# Side-chain requirements of a minibinder against PndC

The target was the post-segregation killing protein PndC from Enterobacteriaceae: MFRTVYCHLHGEPTWNGRILHTHYATGQLAEALVEHGDIRCLGPRCDKPAGHTLQNPVDGVTAYYGRDSGFRMDSEAREYRSFREAIATESTEEVRFHYVFIDGYWKVMYRTPEGWKMKALALALRRCPK

The starting design was a minibinder of 65 residues: RTFRRFLLLSGEAAGALPPSEARELSLEAYSEILEHIGVPDPDATIERFRADPAYFRRFLERDND

Modelled complex:
């Protein structure tokens, strides 16, 4: 079973991938990250400190469309029985990356002219300076 | 800078299962992923992953690009 959230990110894969690799590296942390549904901006923490909202986010805190909005938004994580079902429903043309946590670590999927490819996230990060 | 959207997929719901059952769910997910990325012989690759749990990580750590 896969829990799937969408993220409307402003950064490069090397930014998000590094955050996932560094701060959400276990199954418990990955589940905590997706627990509150769709994400506007990914950060190193996913708790809700005082004063944290979408309009005024606390620096370094993941901003969720549902949890951190002043309105009720339909933004819950979607559950699928399989990877195929999740991708078939969620991977629209605007989606450029899939970060997949299974078997104890993150993988990153990305588009190439030959189609989708996948690497271990740790490998992708070894090619990123700093 | 043009990439604004991505999916996070967590398969850790399998982590609430017995280890052997969780492993079979992971292998099933890997089979679907291998088909999705167009690996030429997914069944042979999955048999290798079944025989050696660490093989999939080494497979994903190859420079295929």

The site had three parts. A binder strand, from Arg4 to Leu9, formed backbone hydrogen bonds with two target strands, one near the N-terminus and the other around Phe97 to Phe101. The binder's first helix lay across a largely hydrophobic surface that included target Phe2, Phe83, Ile102, Trp116 and Met118, with salt bridges to target Arg84. Its third helix and acidic tail reached target Tyr105, Lys119, Ala120 and Arg127.

All structures and effects on binding were computed by a structure prediction model, so they are presumably fair estimates, but none was measured.

## The strand and the first helix

In step 1, Arg4Ala made predicted binding much stronger than that of the starting design, and the variant became the running best. Arg4 had formed a backbone hydrogen bond with target Leu9. Ala4 instead paired with target Cys7, previously the partner of binder Phe6, and rested against target Gly11, Phe97 and Tyr99. The pose shifted, and binder Thr2 and Phe3 gained contacts. The strand appeared to have slid by two residues, probably because a methyl group fitted where a long, charged side chain could not.

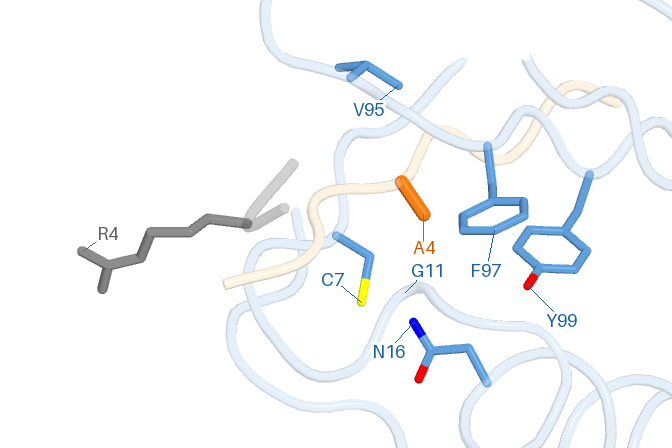
Arg4Ala, with the old binder laid onto the new pose, showing the old side chain in gray, the new one in orange and target residues including Cys7, Gly11, Phe97 and Tyr99 in blue. These views use one predicted model apiece and draw its polar contacts as dashes; a bond that most other predictions lack is treated as absent in the text.

Step 2, Leu9Ala, brought a large predicted loss and was not kept. Like leucine, alanine touched target Phe2 and Ile102 and bonded to the backbone of target Phe101. Elsewhere, binder Ser10 lost contact with target Met1, and binder Arg5 approached the like-charged target Arg78. The contacts at position 9 did not explain the loss, although alanine would presumably bury less surface against the same partners.

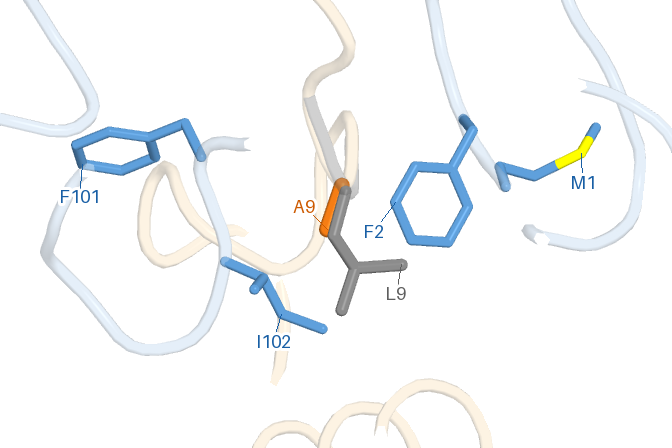
Leu9Ala beside target Met1, Phe2, Phe101 and Ile102.

Ile33Phe, in step 3, was predicted to be very damaging. In the first helix, Ile33 had nestled among target Phe83, Met109 and Met118, whereas the variant could not be placed on the target with confidence. The rigid aromatic ring was probably too bulky for this space, despite being hydrophobic.

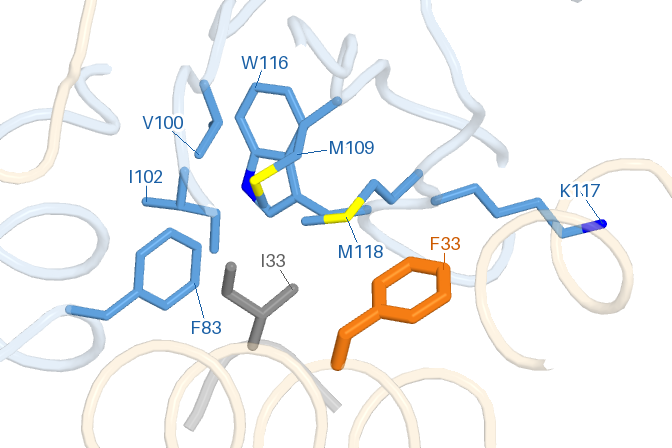
Ile33Phe among target residues including Phe83, Met109, Trp116 and Met118.

Step 4 introduced Leu9Met, which left predicted binding essentially unchanged and did not displace the running best. Methionine preserved the strand's contacts with target Phe2, Phe101 and Ile102, and binder Ser26 gained a hydrogen bond to target Asp103. Taken with the alanine result, this suggested that side-chain length mattered more here than the branched shape of leucine.

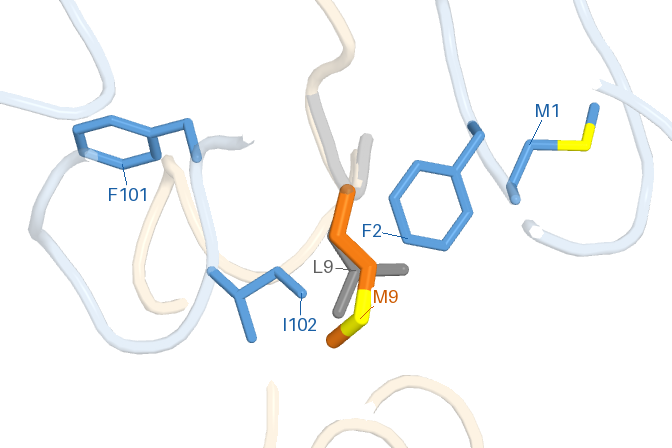
Leu9Met with target Met1, Phe2, Phe101 and Ile102.

With Ala29Leu in step 5, predicted binding was much weaker. Ala29 had sat against target Phe2, and the leucine variant yielded no reliable model of the complex. The first helix likely passed too close to that ring to admit a much larger side chain.

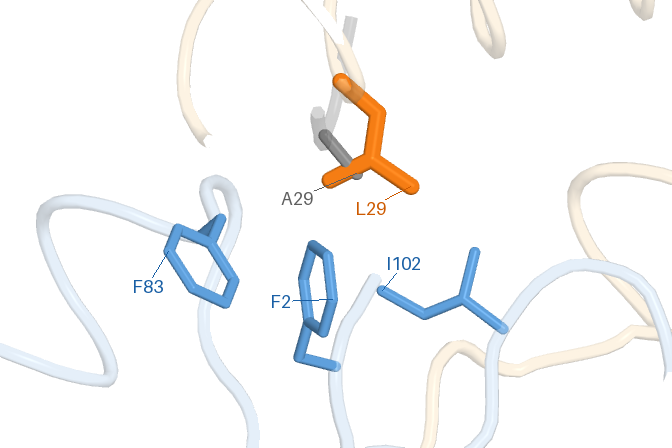
Ala29Leu near target Phe2, Phe83 and Ile102.

The replacement in step 6, His36Arg, was predicted to be very harmful. Histidine had lain against the rings of target Phe83 and Trp116, but with arginine the binder's position became uncertain. A compact ring may have suited this aromatic patch better than a long cation, which could also have been repelled by target Arg84.

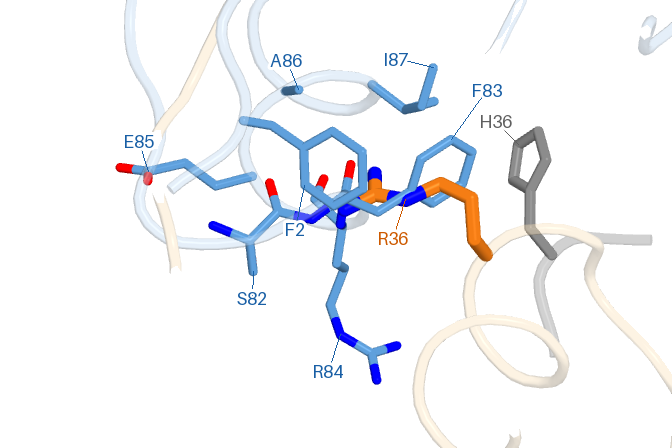
His36Arg laid onto the earlier design's pose, with target residues including Phe83, Arg84 and Ile87.

In step 7, Tyr30Pro sharply reduced predicted binding. Tyrosine had contacted target Ile102, Asp103 and Lys107 and had formed hydrogen bonds with the latter two. No dependable pose emerged for the variant. Proline removed both the ring and the hydroxyl and, lacking a backbone amide hydrogen, may also have distorted the first helix.

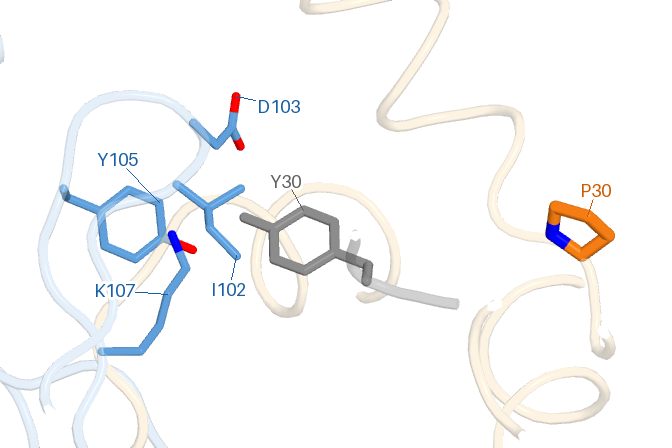
Tyr30Pro laid onto the earlier design's pose, with target Ile102, Asp103, Tyr105 and Lys107.

## The helices and the start of the strand

Glu61Ile was predicted to be tolerated in step 8, without benefit, and the Arg4Ala design remained the running best. Both side chains reached from the third helix to target Leu123. Isoleucine found no additional partner, consistent with a peripheral position where charge mattered little.

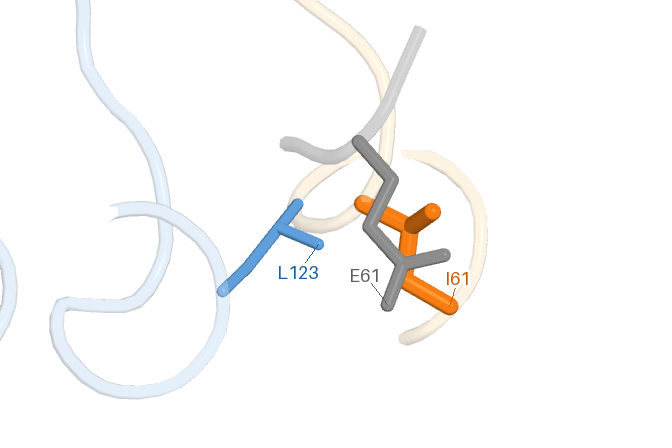
Glu61Ile next to target Leu123.

Step 9 combined Ala4Glu with Tyr30Leu, and the result was a large predicted loss. The complex could no longer be modelled with confidence. Glutamate may have forced bulk and charge into alanine's space beside target Gly11, Phe97 and Tyr99, while leucine could not reproduce tyrosine's hydrogen bonding to target Asp103 and Lys107. Either replacement, or both, could have been responsible.

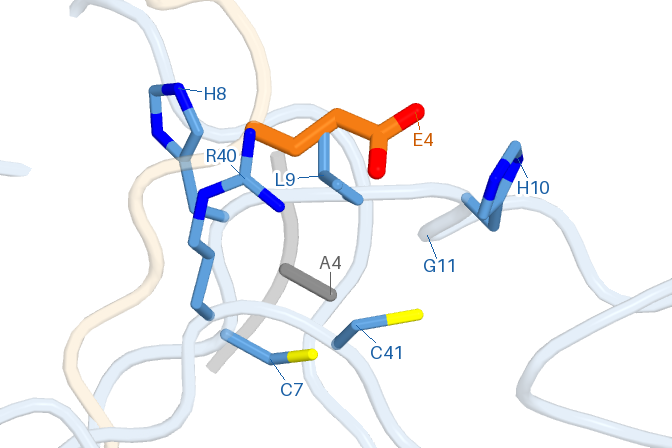
Ala4Glu laid onto the earlier design's pose, with target residues including Cys7, Leu9, Gly11 and Arg40.

In step 10, Leu60Trp improved predicted binding and was carried forward with Arg4Ala. In the preceding running best, Leu60 had contacted only target Met118. Tryptophan kept that partner, reached target Lys107 and formed a backbone hydrogen bond with target Ala120. The first helix also adjusted: binder Ser26, His36 and Ile37 gained contacts with target Ile102, Met109 and Met118, respectively, while binder Ile33 lost target Met109. The broad indole probably covered the methionine and the aliphatic part of the lysine more fully, seating the third helix more closely.

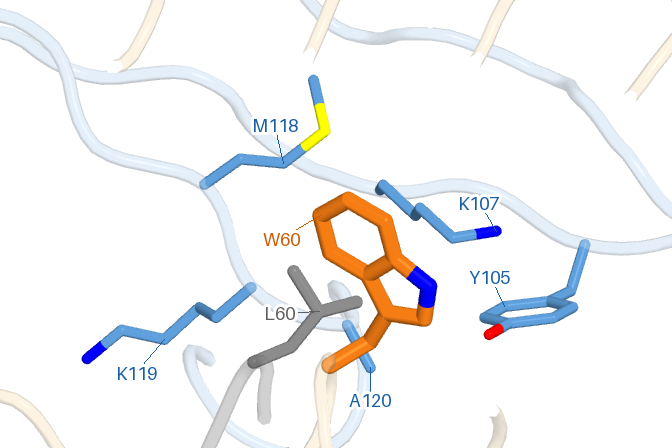
Leu60Trp with target Tyr105, Lys107, Met118, Lys119 and Ala120.

Predicted binding was about the same after Arg5Tyr in step 11, so arginine stayed. Tyrosine maintained the strand's backbone pairing with target Phe97 and Tyr99. It gave up a salt bridge to target Glu90 but also removed a positive charge from beside target Arg78, effects that may have offset each other. Binder Phe3 lost its contacts with target Val95 and Arg96 at no evident net cost.

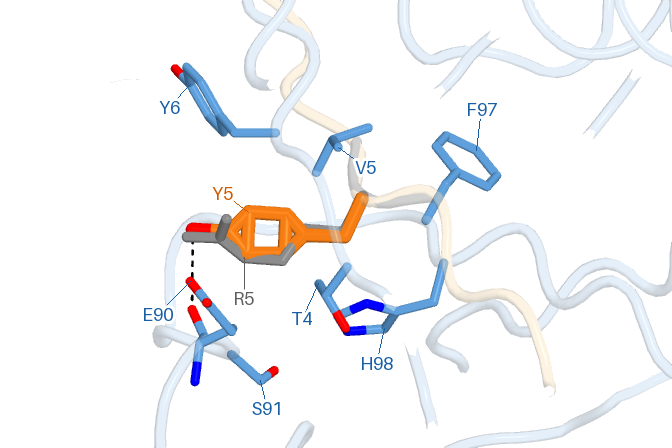
Arg5Tyr among target residues including Thr4, Tyr6, Glu90 and His98.

Step 12, Glu61Phe, was predicted to be harmless but no more, and was not retained. Glutamate had by then only grazed target Ala120 and Leu123, whereas phenylalanine lay against target Tyr105 and Ala120. As with isoleucine, hydrophobic contact at this edge of the site seemed to contribute little.

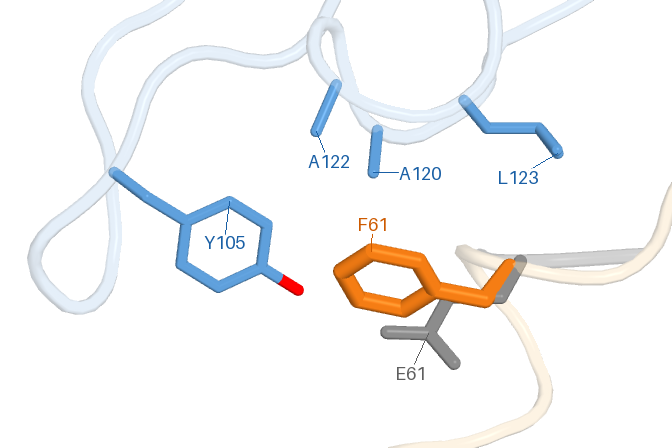
Glu61Phe beside target Tyr105, Ala120, Ala122 and Leu123.

## The two ends of the first helix

Leu25Ile, in step 13, made no appreciable difference to predicted binding and was set aside. Neither side chain touched the target consistently. In the loop after the strand, binder Glu12 lost both a hydrogen bond and a like-charge approach to target Asp103, and binder Ala13 lost contact with target Phe101.

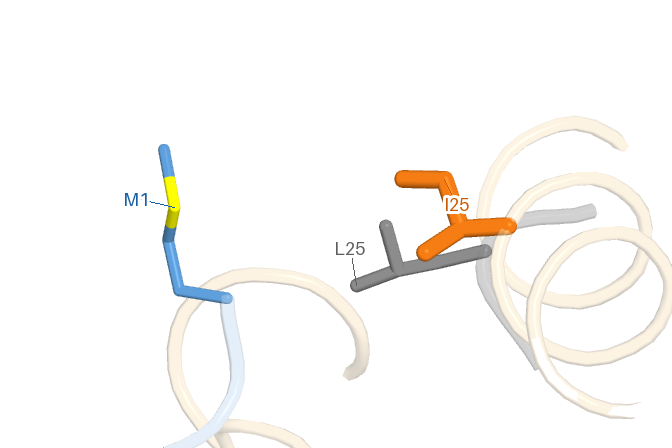
Leu25Ile with target Met1.

Step 14 introduced Ile37Ser, and predicted binding became far weaker. Isoleucine had fitted against target Met109, Trp116, Lys117 and Met118, whereas serine made only a hydrogen bond to the backbone of target Trp116. Binder Leu7, Leu8 and Leu9 also lost contacts, although the following loop gained some with target Gly27 and Glu31. A small polar group apparently could not compensate for the lost hydrophobic burial.

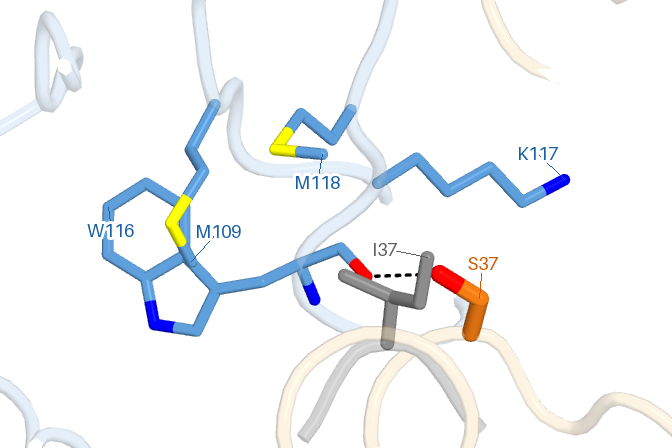
Ile37Ser against target Met109, Trp116, Lys117 and Met118.

In step 15, Leu25Met was predicted to be neutral, and the running best stood. Like leucine, the more flexible methionine found no lasting partner on the target. Binder Glu12 again lost its hydrogen bond to the backbone of target Asp103, suggesting that this bond was dispensable.

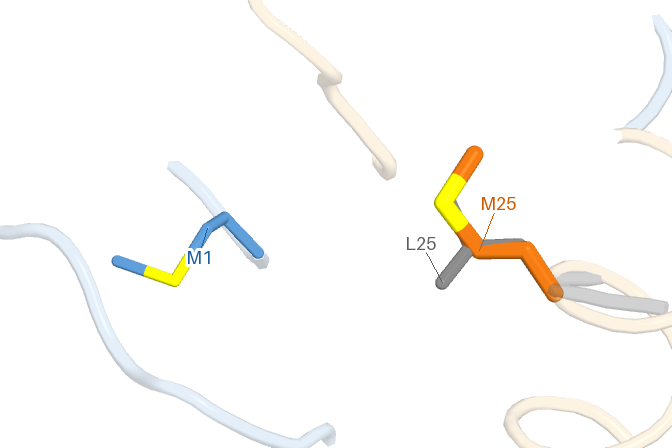
Leu25Met shown with target Met1.

Leu25Lys left predicted binding about level in step 16 and was not adopted. Lysine likewise made no persistent target contact, while binder Glu12 gained a hydrogen bond to the backbone of target Gly104. Position 25 thus accepted branched, linear and charged side chains, presumably because it lay outside the interface.

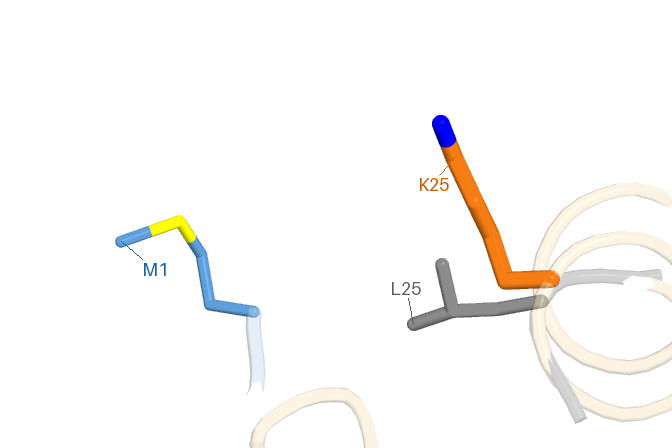
Leu25Lys and target Met1.

## The strand ends and the helical contacts

Step 17 paired Thr2Asp with His36Phe, which reduced predicted binding, and neither was kept. Aspartate retained the backbone bond to target Gly11 but lost threonine's packing against target Gly11, Glu12 and Arg96, and it placed a negative charge near that glutamate. Phe36 kept histidine's partners, target Phe83, Met109 and Trp116, and added target Ile87. Binder Glu12 and Ala13 also lost contacts. Charge repulsion was a plausible cause, but neither replacement was examined alone.

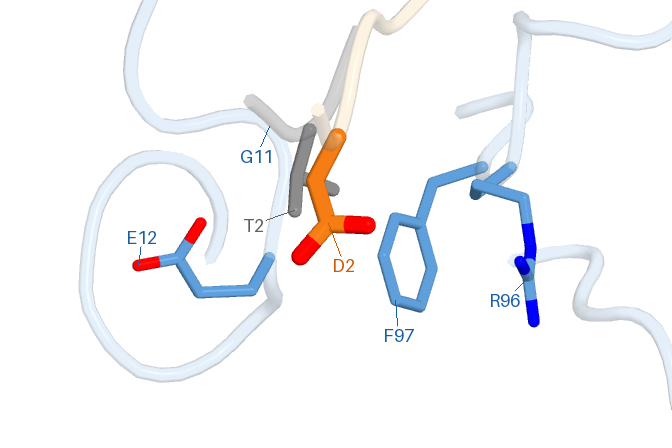
Thr2Asp near target Gly11, Glu12, Arg96 and Phe97.

In step 18, Leu9Gln and Phe56Pro were together predicted to be advantageous, and both entered the running best. Glutamine preserved leucine's contacts with target Phe2 and Ile102 and its backbone bond to target Phe101, in keeping with a need for length at this position. Phe56 had rested on target Asp103, whereas proline only brushed target Tyr105. Nearby, binder Arg57 gained contact with target Tyr105, and binder Trp60 with target Ala120. Binder Arg5 moved a hydrogen bond from the backbone of target Glu90 to that of Ser91, while binder Leu7 and Ser26 lost some packing. The third helix may have settled more favorably, but the gain could not be assigned to either replacement.

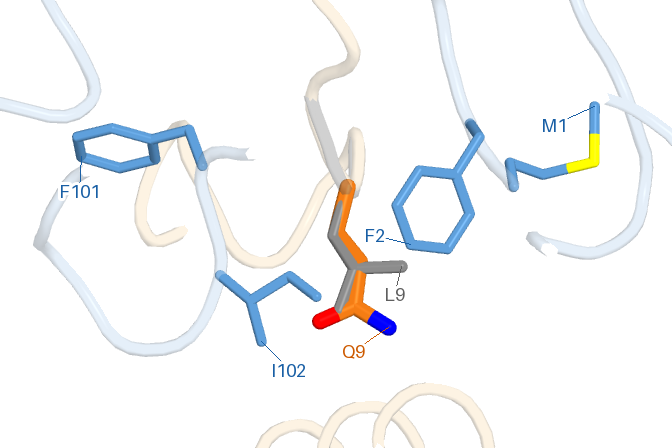
Leu9Gln beside target Met1, Phe2, Phe101 and Ile102.

## The whole interface

The best design overall carried Arg4Ala, Leu9Gln, Phe56Pro and Leu60Trp. Its interface was modelled with confidence, and its predicted binding was much stronger than that of the starting design.

Its sequence was: RTFARFLLQSGEAAGALPPSEARELSLEAYSEILEHIGVPDPDATIERFRADPAYPRRFWERDND

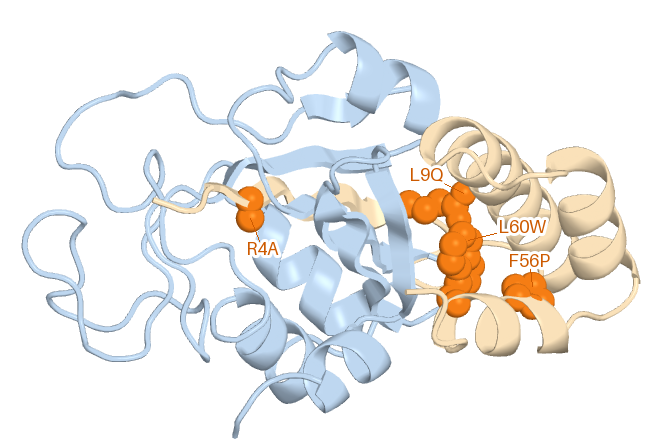
The whole final complex, with the target in pale blue, the binder in pale orange and the side chains that differ from the start as orange spheres.

The predictions favored a binder strand paired with both target strands, with a small residue at position 4 beside target Gly11 and Tyr99. In that register, binder Phe6 and Leu8 met hydrophobic target residues, including Trp106. Position 9 appeared to need a side chain longer than alanine against target Phe2 and Ile102: leucine, methionine or, at least alongside Pro56, glutamine.

In the binder's first helix, the predictions favored a small Ala29, a hydrogen-bonding aromatic Tyr30, aliphatic Ile33 and Ile37, and histidine over arginine at position 36. In the third helix, they favored tryptophan at position 60, across target Lys107 and Met118. Binder positions 5, 25 and 61 accepted the replacements tried, while the acidic residues facing target Arg84, Lys119 and Arg127 were never varied. The predictions argued against added bulk at positions 29 and 33, proline at 30 and a small polar residue at 37. With less certainty, since the evidence came from paired replacements, they also disfavored acidic residues at positions 2 and 4.